A tryptophan on a β-strand, with loop and helix residues around it, is the landmark of this site on the small subunit of molybdopterin converting factor from Campylobacterota. The binder is a nanobody. All structures here are predicted, and every outcome is computed from them rather than measured.

Target sequence: MYIILNAFSFLREKLAQKGIPYLDAQWMIDDKTRVVDLIDSLGLKQSDVEAVFLNHTVSSKETLLKEGDRVALLPPGTPGSYRLLSGLKEEH

Starting nanobody: QLQLVESGGGLVQAGGSLRLSCTASGSTWLMGWFRQGPGKEREFVAYITVKGGMTYYADSVKGRFTISRDNAKNTLYLQMNSLKSEDTAVYYCAAHATSDSVDPVWGKGTRVTVSS

Computed backbone of the complex, before any changes:
Amino acid sequence: MYIILNAFSFLREKLAQKGIPYLDAQWMIDDKTRVVDLIDSLGLKQSDVEAVFLNHTVSSKETLLKEGDRVALLPPGTPGSYRLLSGLKEEH
Amino acid sequence: QLQLVESGGGLVQAGGSLRLSCTASGSTWLMGWFRQGPGKEREFVAYITVKGGMTYYADSVKGRFTISRDNAKNTLYLQMNSLKSEDTAVYYCAAHATSDSVDPVWGKGTRVTVSS
Repeated sequence: MYIILNAFSFLREKLAQKGIPYLDAQWMIDDKTRVVDLIDSLGLKQSDVEAVFLNHTVSSKETLLKEGDRVALLPPGTPGSYRLLSGLKEEH
Repeated sequence: QLQLVESGGGLVQAGGSLRLSCTASGSTWLMGWFRQGPGKEREFVAYITVKGGMTYYADSVKGRFTISRDNAKNTLYLQMNSLKSEDTAVYYCAAHATSDSVDPVWGKGTRVTVSS
């Protein structure tokens, strides 16, 4: 199944250094993948990600991903971004 | 030191299929395929994460190419279907050895020629 990945703040540099696409990036994943599994597969520590948005709504890392989900990953220390993402598109 | 050896290239008719292989000599984190056509810059084809098996494709190959990996053989594959003349290129295997590595390791490449 496909999901659309967006990473923010210092996660962008971490993923870019790994060569991993992170800007509206359409990844194919297994149909039993949770957000916690996605974070592991991207080579991130769970502590690197403080907040998760699925389809512009805050969600837990235990949430099971569905076909076409838009996933936003935010690191610690981005409180301004919560307001922008909770009712809006991902920030640039 | 991580080394990558590609194989499976050759001459194939347009509309045909070909499978490329790449065997890695050590641990890998992220693996992928790139290609360089005659007189062109090297371009991205596909990625696969070793952990979780997540895949990502260039728009030009979506639906025609499939990247996969055999963990037991430490071997990366690219199944190429519905080949077009524009797919003619030297195909390179690339891999990051660890999640912290910045620059990938490259194979020597395998040539694919798609004839009309």

Numbering runs sequentially along each chain and follows no antibody scheme. At the start, the target's Trp27 meets Thr49, Met54 and Tyr56, in and around the binder's second antigen-binding loop, CDR2. Trp29 of CDR1 rests on the target's Leu42 and Gly43, while CDR3 hydrogen-bonds to the target's Lys18. Each variant is built on the running best and compared with it.

Probably, tryptophan in place of His96 leaves the binder holding the target about as tightly in the model. This CDR3 histidine hydrogen-bonds to the backbone of the target's Lys18, whereas tryptophan only grazes that residue. The binder's Ser99 gains contact with the target's Gly43, which may offset the loss. His96 stays.

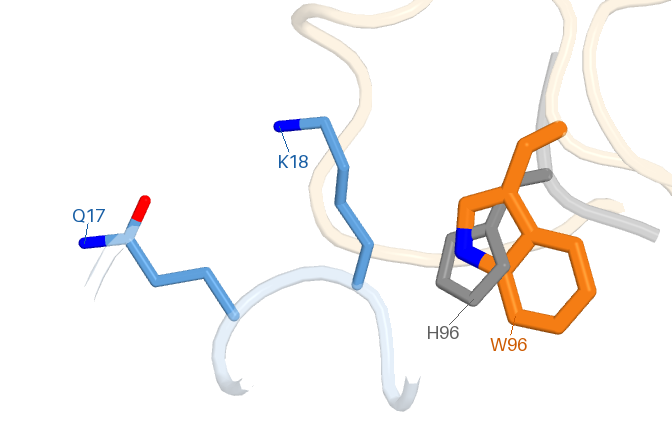
Tryptophan (orange) in place of the binder's His96 (gray), with the target's Gln17 and Lys18 in blue. Here and below, any dashes link polar atoms that lie close in one sampled model; the description keeps to bonds found in a majority of the models.

The variant with glutamate in place of Ser99 is predicted to bind the target worse. The backbone at this CDR3 position hydrogen-bonds to the target's Lys18 with either side chain, so the contacts do not explain the decline. Ser99 is kept.

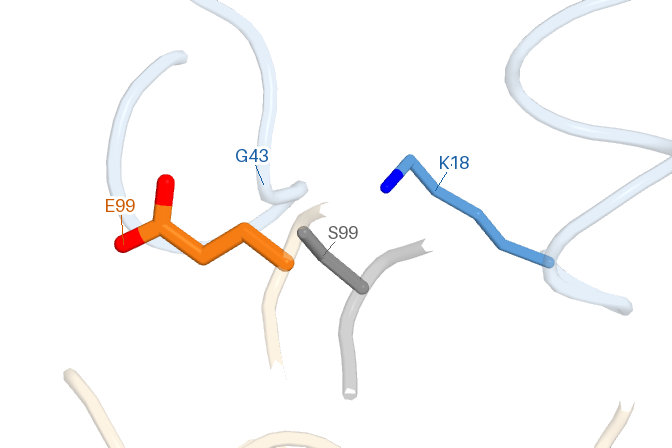
Glutamate in place of the binder's Ser99, with the target's Lys18 and Gly43.

Predicted binding by the variant with methionine in place of Thr55 surpasses that of the running best. This CDR2 position keeps its backbone-to-backbone hydrogen bond with Met28, on the target's strand, and the longer side chain now also lies against Met28. Adding nonpolar contact to an existing backbone pairing plausibly accounts for the gain. Met55 is carried forward.

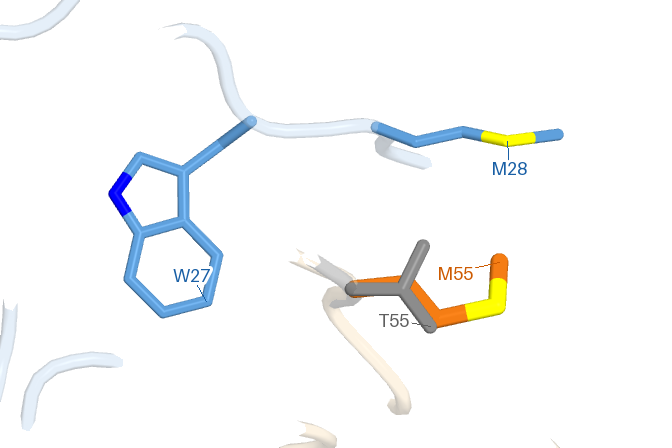
Methionine in place of the binder's Thr55, with the target's Trp27 and Met28.

With serine in place of the binder's Thr49, the modelled interaction suffers greatly. Threonine sits against the target's Trp27, and the serine variant cannot be placed reliably on the target at all. Serine keeps the hydroxyl but lacks the methyl group, which suggests that nonpolar contact beside the tryptophan ring matters. The swap is dropped.

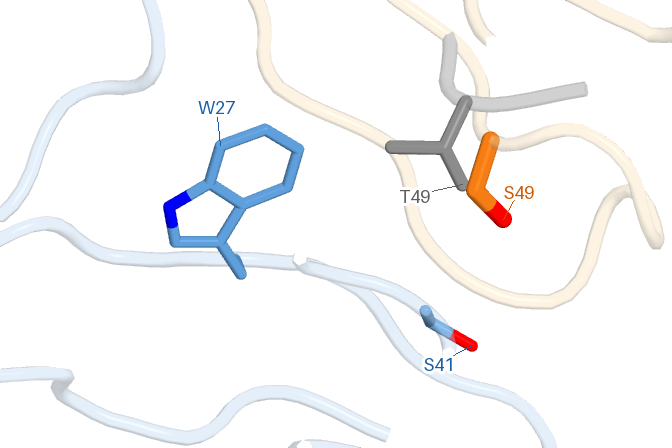
Serine in place of the binder's Thr49, with the target's Trp27 and Ser41.

With phenylalanine in place of Trp29 and alanine in place of Ser99, the binder's predicted affinity moves upward. In CDR1, the smaller ring touches the same target residues as before: Lys18, Ile20, Leu42 and Gly43. In CDR3, alanine keeps the backbone hydrogen bond to the target's Lys18 and adds contact with its Gly43. Either swap could improve the fit, and neither can be credited alone. Both are carried forward.

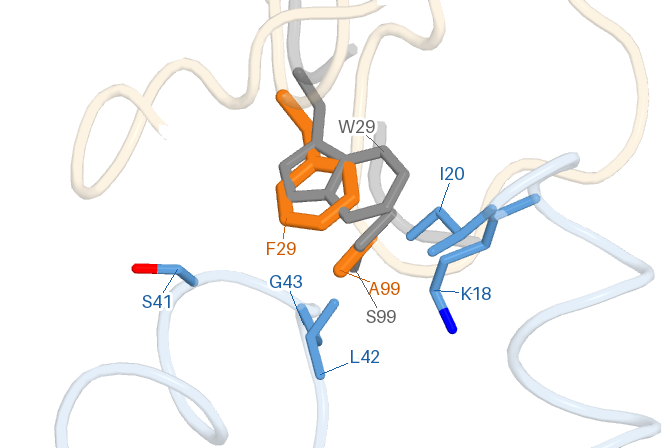
Phenylalanine and alanine in place of the binder's Trp29 and Ser99, with the target's Lys18, Ile20, Leu42 and Gly43.

Aspartate in place of Lys51 is expected to leave the binder holding the target far less tightly. This CDR2 lysine lies against Asp40 on a target helix, and its backbone hydrogen-bonds to the neighbouring Ser41. The variant has no dependable bound arrangement. A likely reason is that the swap puts a negative charge beside an acidic residue that previously faced a positive one. Lys51 stays.

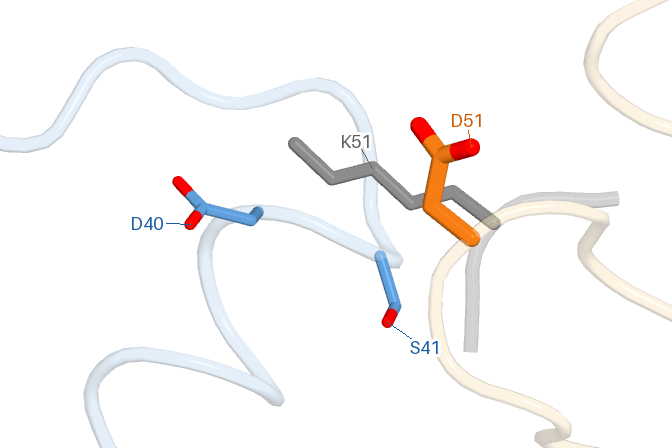
Aspartate in place of the binder's Lys51, with the target's Asp40 and Ser41.

The variant with tryptophan in place of Leu30 binds the target far worse, by prediction. Leucine, in CDR1, rests on the target's Ile20, but tryptophan lies on its Lys18 instead, and the binder's Phe29 loses contact with that lysine. The binder's Tyr47 gains a hydrogen bond to the backbone of the target's Gly19, apparently too little to compensate. The bulky ring seems to disturb the fit of CDR1, and Leu30 is kept.

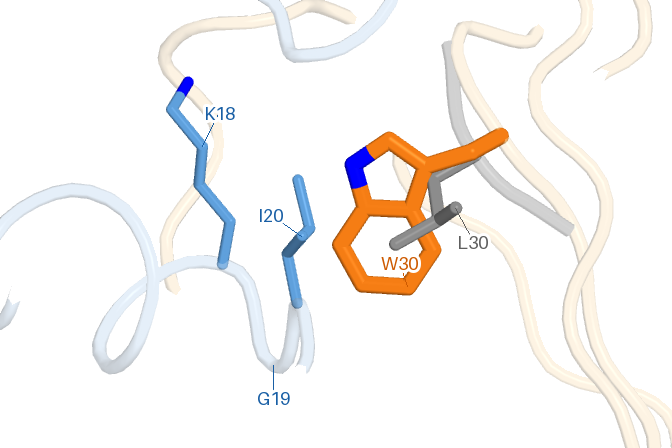
Tryptophan in place of the binder's Leu30, with the target's Lys18, Gly19 and Ile20.

Computed binding by the variant with glutamate in place of His96 and asparagine in place of Val102 trails far behind that of the running best. Both positions are in CDR3. His96 by now only brushes the target's Lys18, and glutamate brushes both Gln17 and Lys18, while asparagine meets Gln17 more fully than valine does. Again the binder's Tyr47 gains the bond to the target's Gly19, and its Phe29 loses the target's Lys18. That loss may contribute, but the decline cannot be assigned to either swap. Neither is kept.

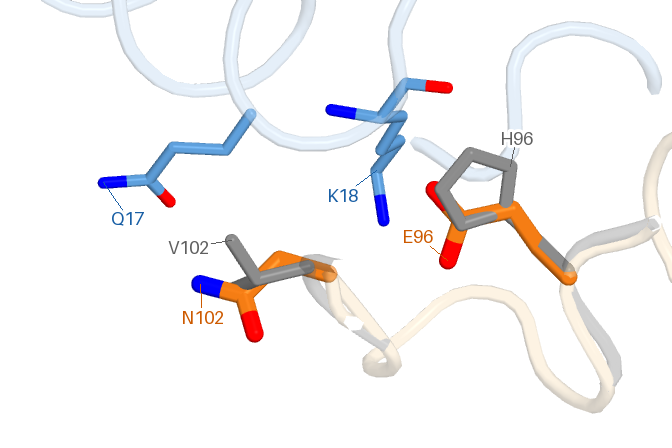
Glutamate and asparagine in place of the binder's His96 and Val102, with the target's Gln17 and Lys18.

The predicted interaction between the target and the variant with phenylalanine in place of Met54 suffers badly. This CDR2 methionine spans the target's strand and helix, touching Trp27, Ile29, Leu38, Ser41 and Leu42. Phenylalanine gives up Leu42 and reaches the target's polar Thr33 and Asp37, while the binder's Tyr47 comes off the target's Pro21. A flexible chain probably fits this mostly hydrophobic patch in a way that a rigid ring cannot. Met54 stays.

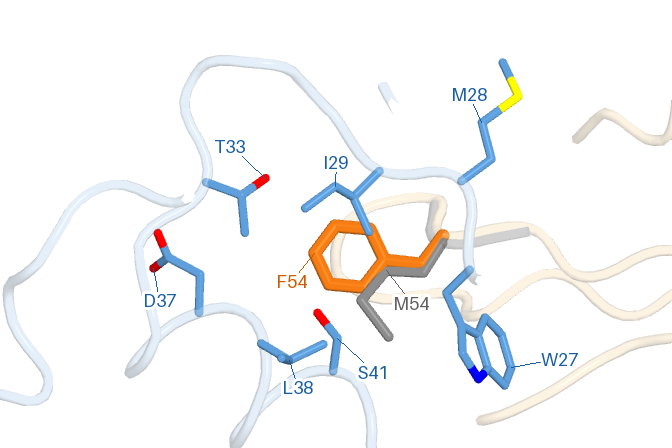
Phenylalanine in place of the binder's Met54, with the target's Trp27, Ile29, Thr33, Asp37, Leu38 and Ser41.

With tryptophan in place of Thr49, the binder's computed affinity moves sharply downward. Threonine fits against the target's Trp27, whereas the variant yields no trustworthy complex. The double ring is presumably too large for the space. The running best is unchanged.

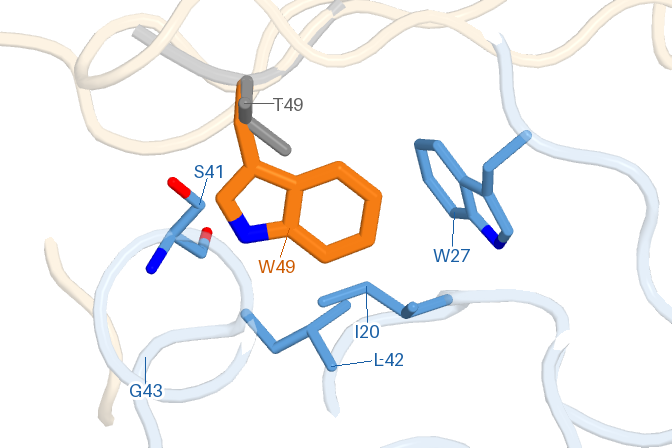
Tryptophan in place of the binder's Thr49, laid onto the earlier design's pose, with the target's Ile20, Trp27, Ser41 and Leu42.

Probably, serine in place of Val102 leaves the binder's modelled grip about as tight. Both side chains only skim the target's Gln17, so this CDR3 position appears to contribute little with either. Val102 stays.

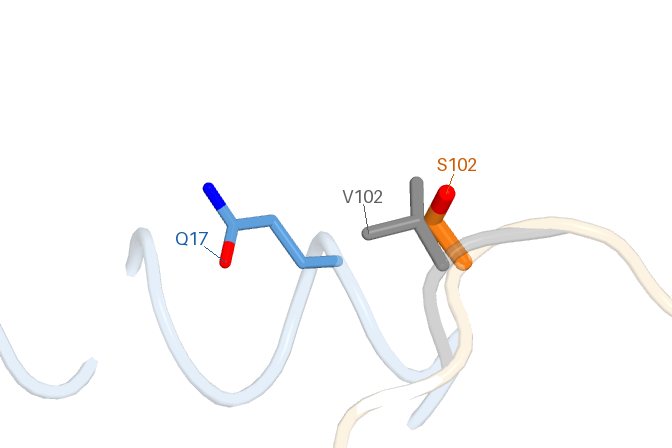
Serine in place of the binder's Val102, with the target's Gln17.

The variant with methionine in place of Phe29 is predicted to bind far worse. The CDR1 ring lies against the target's Lys18, Ile20, Leu42 and Gly43. Methionine makes only glancing contact with Lys18 and Gly43 and loses both hydrophobic partners. Since tryptophan also covers the whole patch, a broad aromatic face seems to matter more than nonpolar character alone. Phe29 is kept.

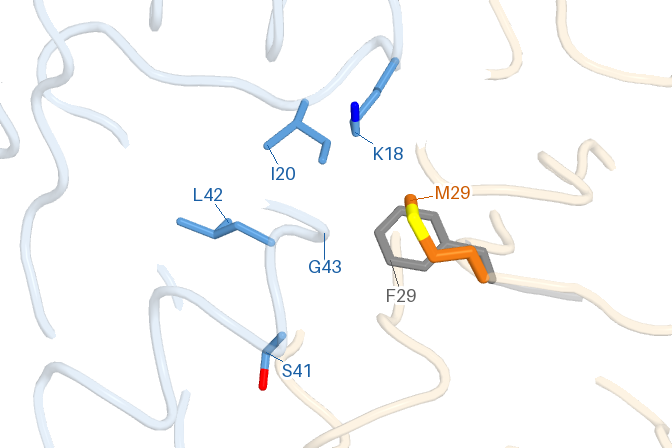
Methionine in place of the binder's Phe29, with the target's Lys18, Ile20, Leu42 and Gly43.

Predicted binding by the variant with valine in place of Ala99 resembles that of the running best. This CDR3 position keeps both its backbone hydrogen bond to the target's Lys18 and its contact with the target's Gly43. The extra methyl groups find no new partner, and Ala99 stays.

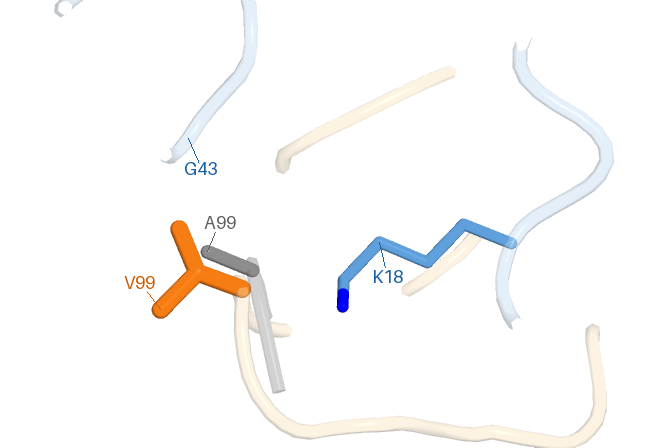
Valine in place of the binder's Ala99, with the target's Lys18 and Gly43.

With lysine in place of the binder's Gly53, the computed interaction suffers severely. Glycine hardly reaches the target's Met28, yet the variant has no reliable placement on the target. So faint a contact does not explain the result. The CDR2 turn may need a backbone shape that glycine adopts easily, or it may lack room for a long side chain. Gly53 is kept.

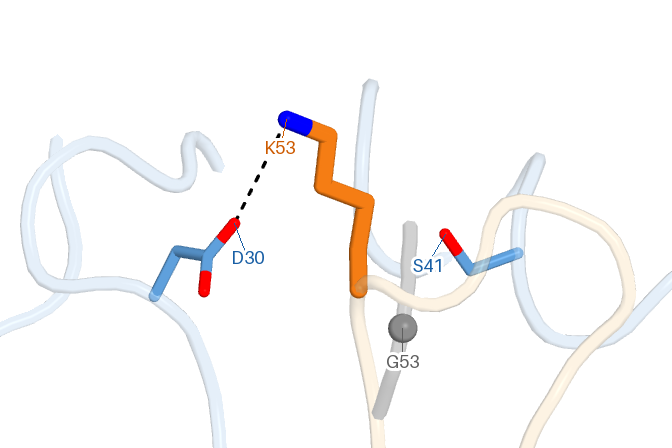
Lysine in place of the binder's Gly53, with the target's Asp30 and Ser41.

With arginine in place of Thr49, the binder's expected affinity falls steeply. Where threonine nestles against the target's Trp27, arginine gives no credible bound structure to inspect. A long, charged side chain is probably hard to bury in these largely nonpolar surroundings. The swap is dropped.

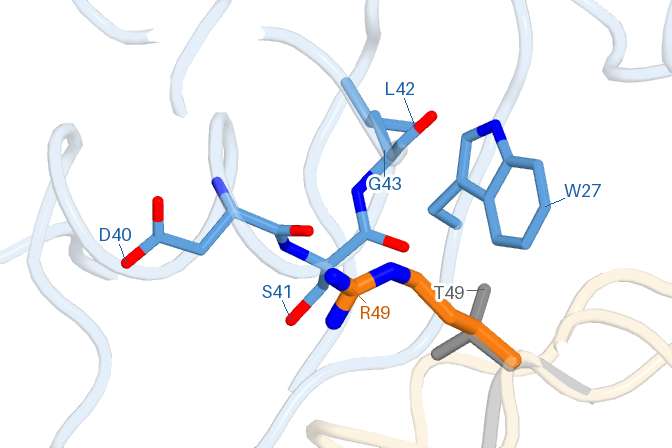
Arginine in place of the binder's Thr49, laid onto the earlier design's pose, with the target's Trp27, Asp40, Ser41 and Leu42.

Methionine in place of Thr49 is predicted to leave the binder holding the target more tightly. It keeps threonine's contact with the target's Trp27 and extends to the target's Ile20 and Leu42. Set beside serine, tryptophan and arginine, this suggests a hydrophobic space that threonine only partly fills and that suits a slim, flexible, uncharged chain. Met49 is carried forward.

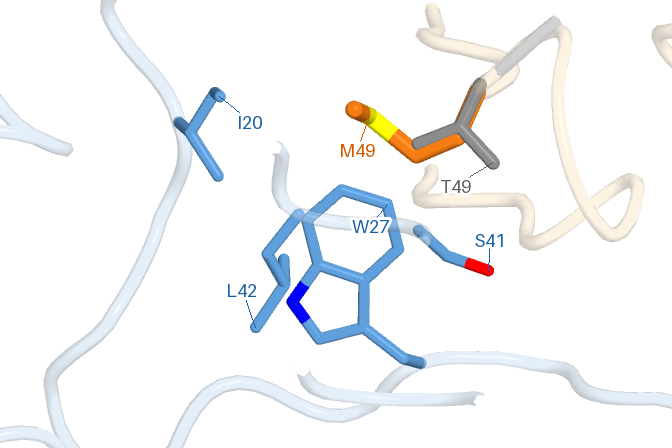
Methionine in place of the binder's Thr49, with the target's Ile20, Trp27, Ser41 and Leu42.

The best design overall carries Phe29, Met49, Met55 and Ala99. Its interface is modelled with confidence, and it is predicted to bind far better than the starting nanobody.

Final nanobody: QLQLVESGGGLVQAGGSLRLSCTASGSTFLMGWFRQGPGKEREFVAYIMVKGGMMYYADSVKGRFTISRDNAKNTLYLQMNSLKSEDTAVYYCAAHATADSVDPVWGKGTRVTVSS

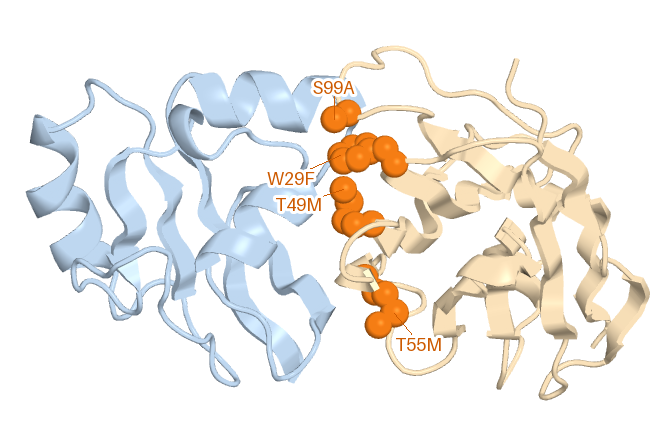
The whole final complex, with the target in pale blue, the binder in pale orange and the side chains that differ from the start as orange spheres.

The predictions favor a binder that covers the target's Trp27, Ile20 and Leu42 with closely fitted nonpolar side chains. CDR2 carries much of this interface, with flexible methionines at 49 and 54 against the target's Trp27. Another at 55 adds side-chain contact to its backbone pairing with the target's Met28. The same loop is best left with glycine at 53 and lysine at 51, which forms a salt bridge with the target's Asp40 in the final model. In CDR1, the predictions favor an aromatic ring at 29 and leucine at 30, both against the target's Ile20.

Around this core, the binder's Tyr47 and Tyr56 both meet the target's Pro21, and its Lys62 hydrogen-bonds to the target's Gln26, though no variant tests these positions. CDR3 looks more tolerant, accepting tryptophan at 96, valine at 99 or serine at 102 with little predicted change.

The predictions disfavor a very small, very bulky or charged side chain at binder position 49, as well as aspartate at 51, lysine at 53, a ring at 30 or 54, and loss of the ring at 29. In CDR3, they argue against glutamate at 99 and against the pairing of glutamate at 96 with asparagine at 102.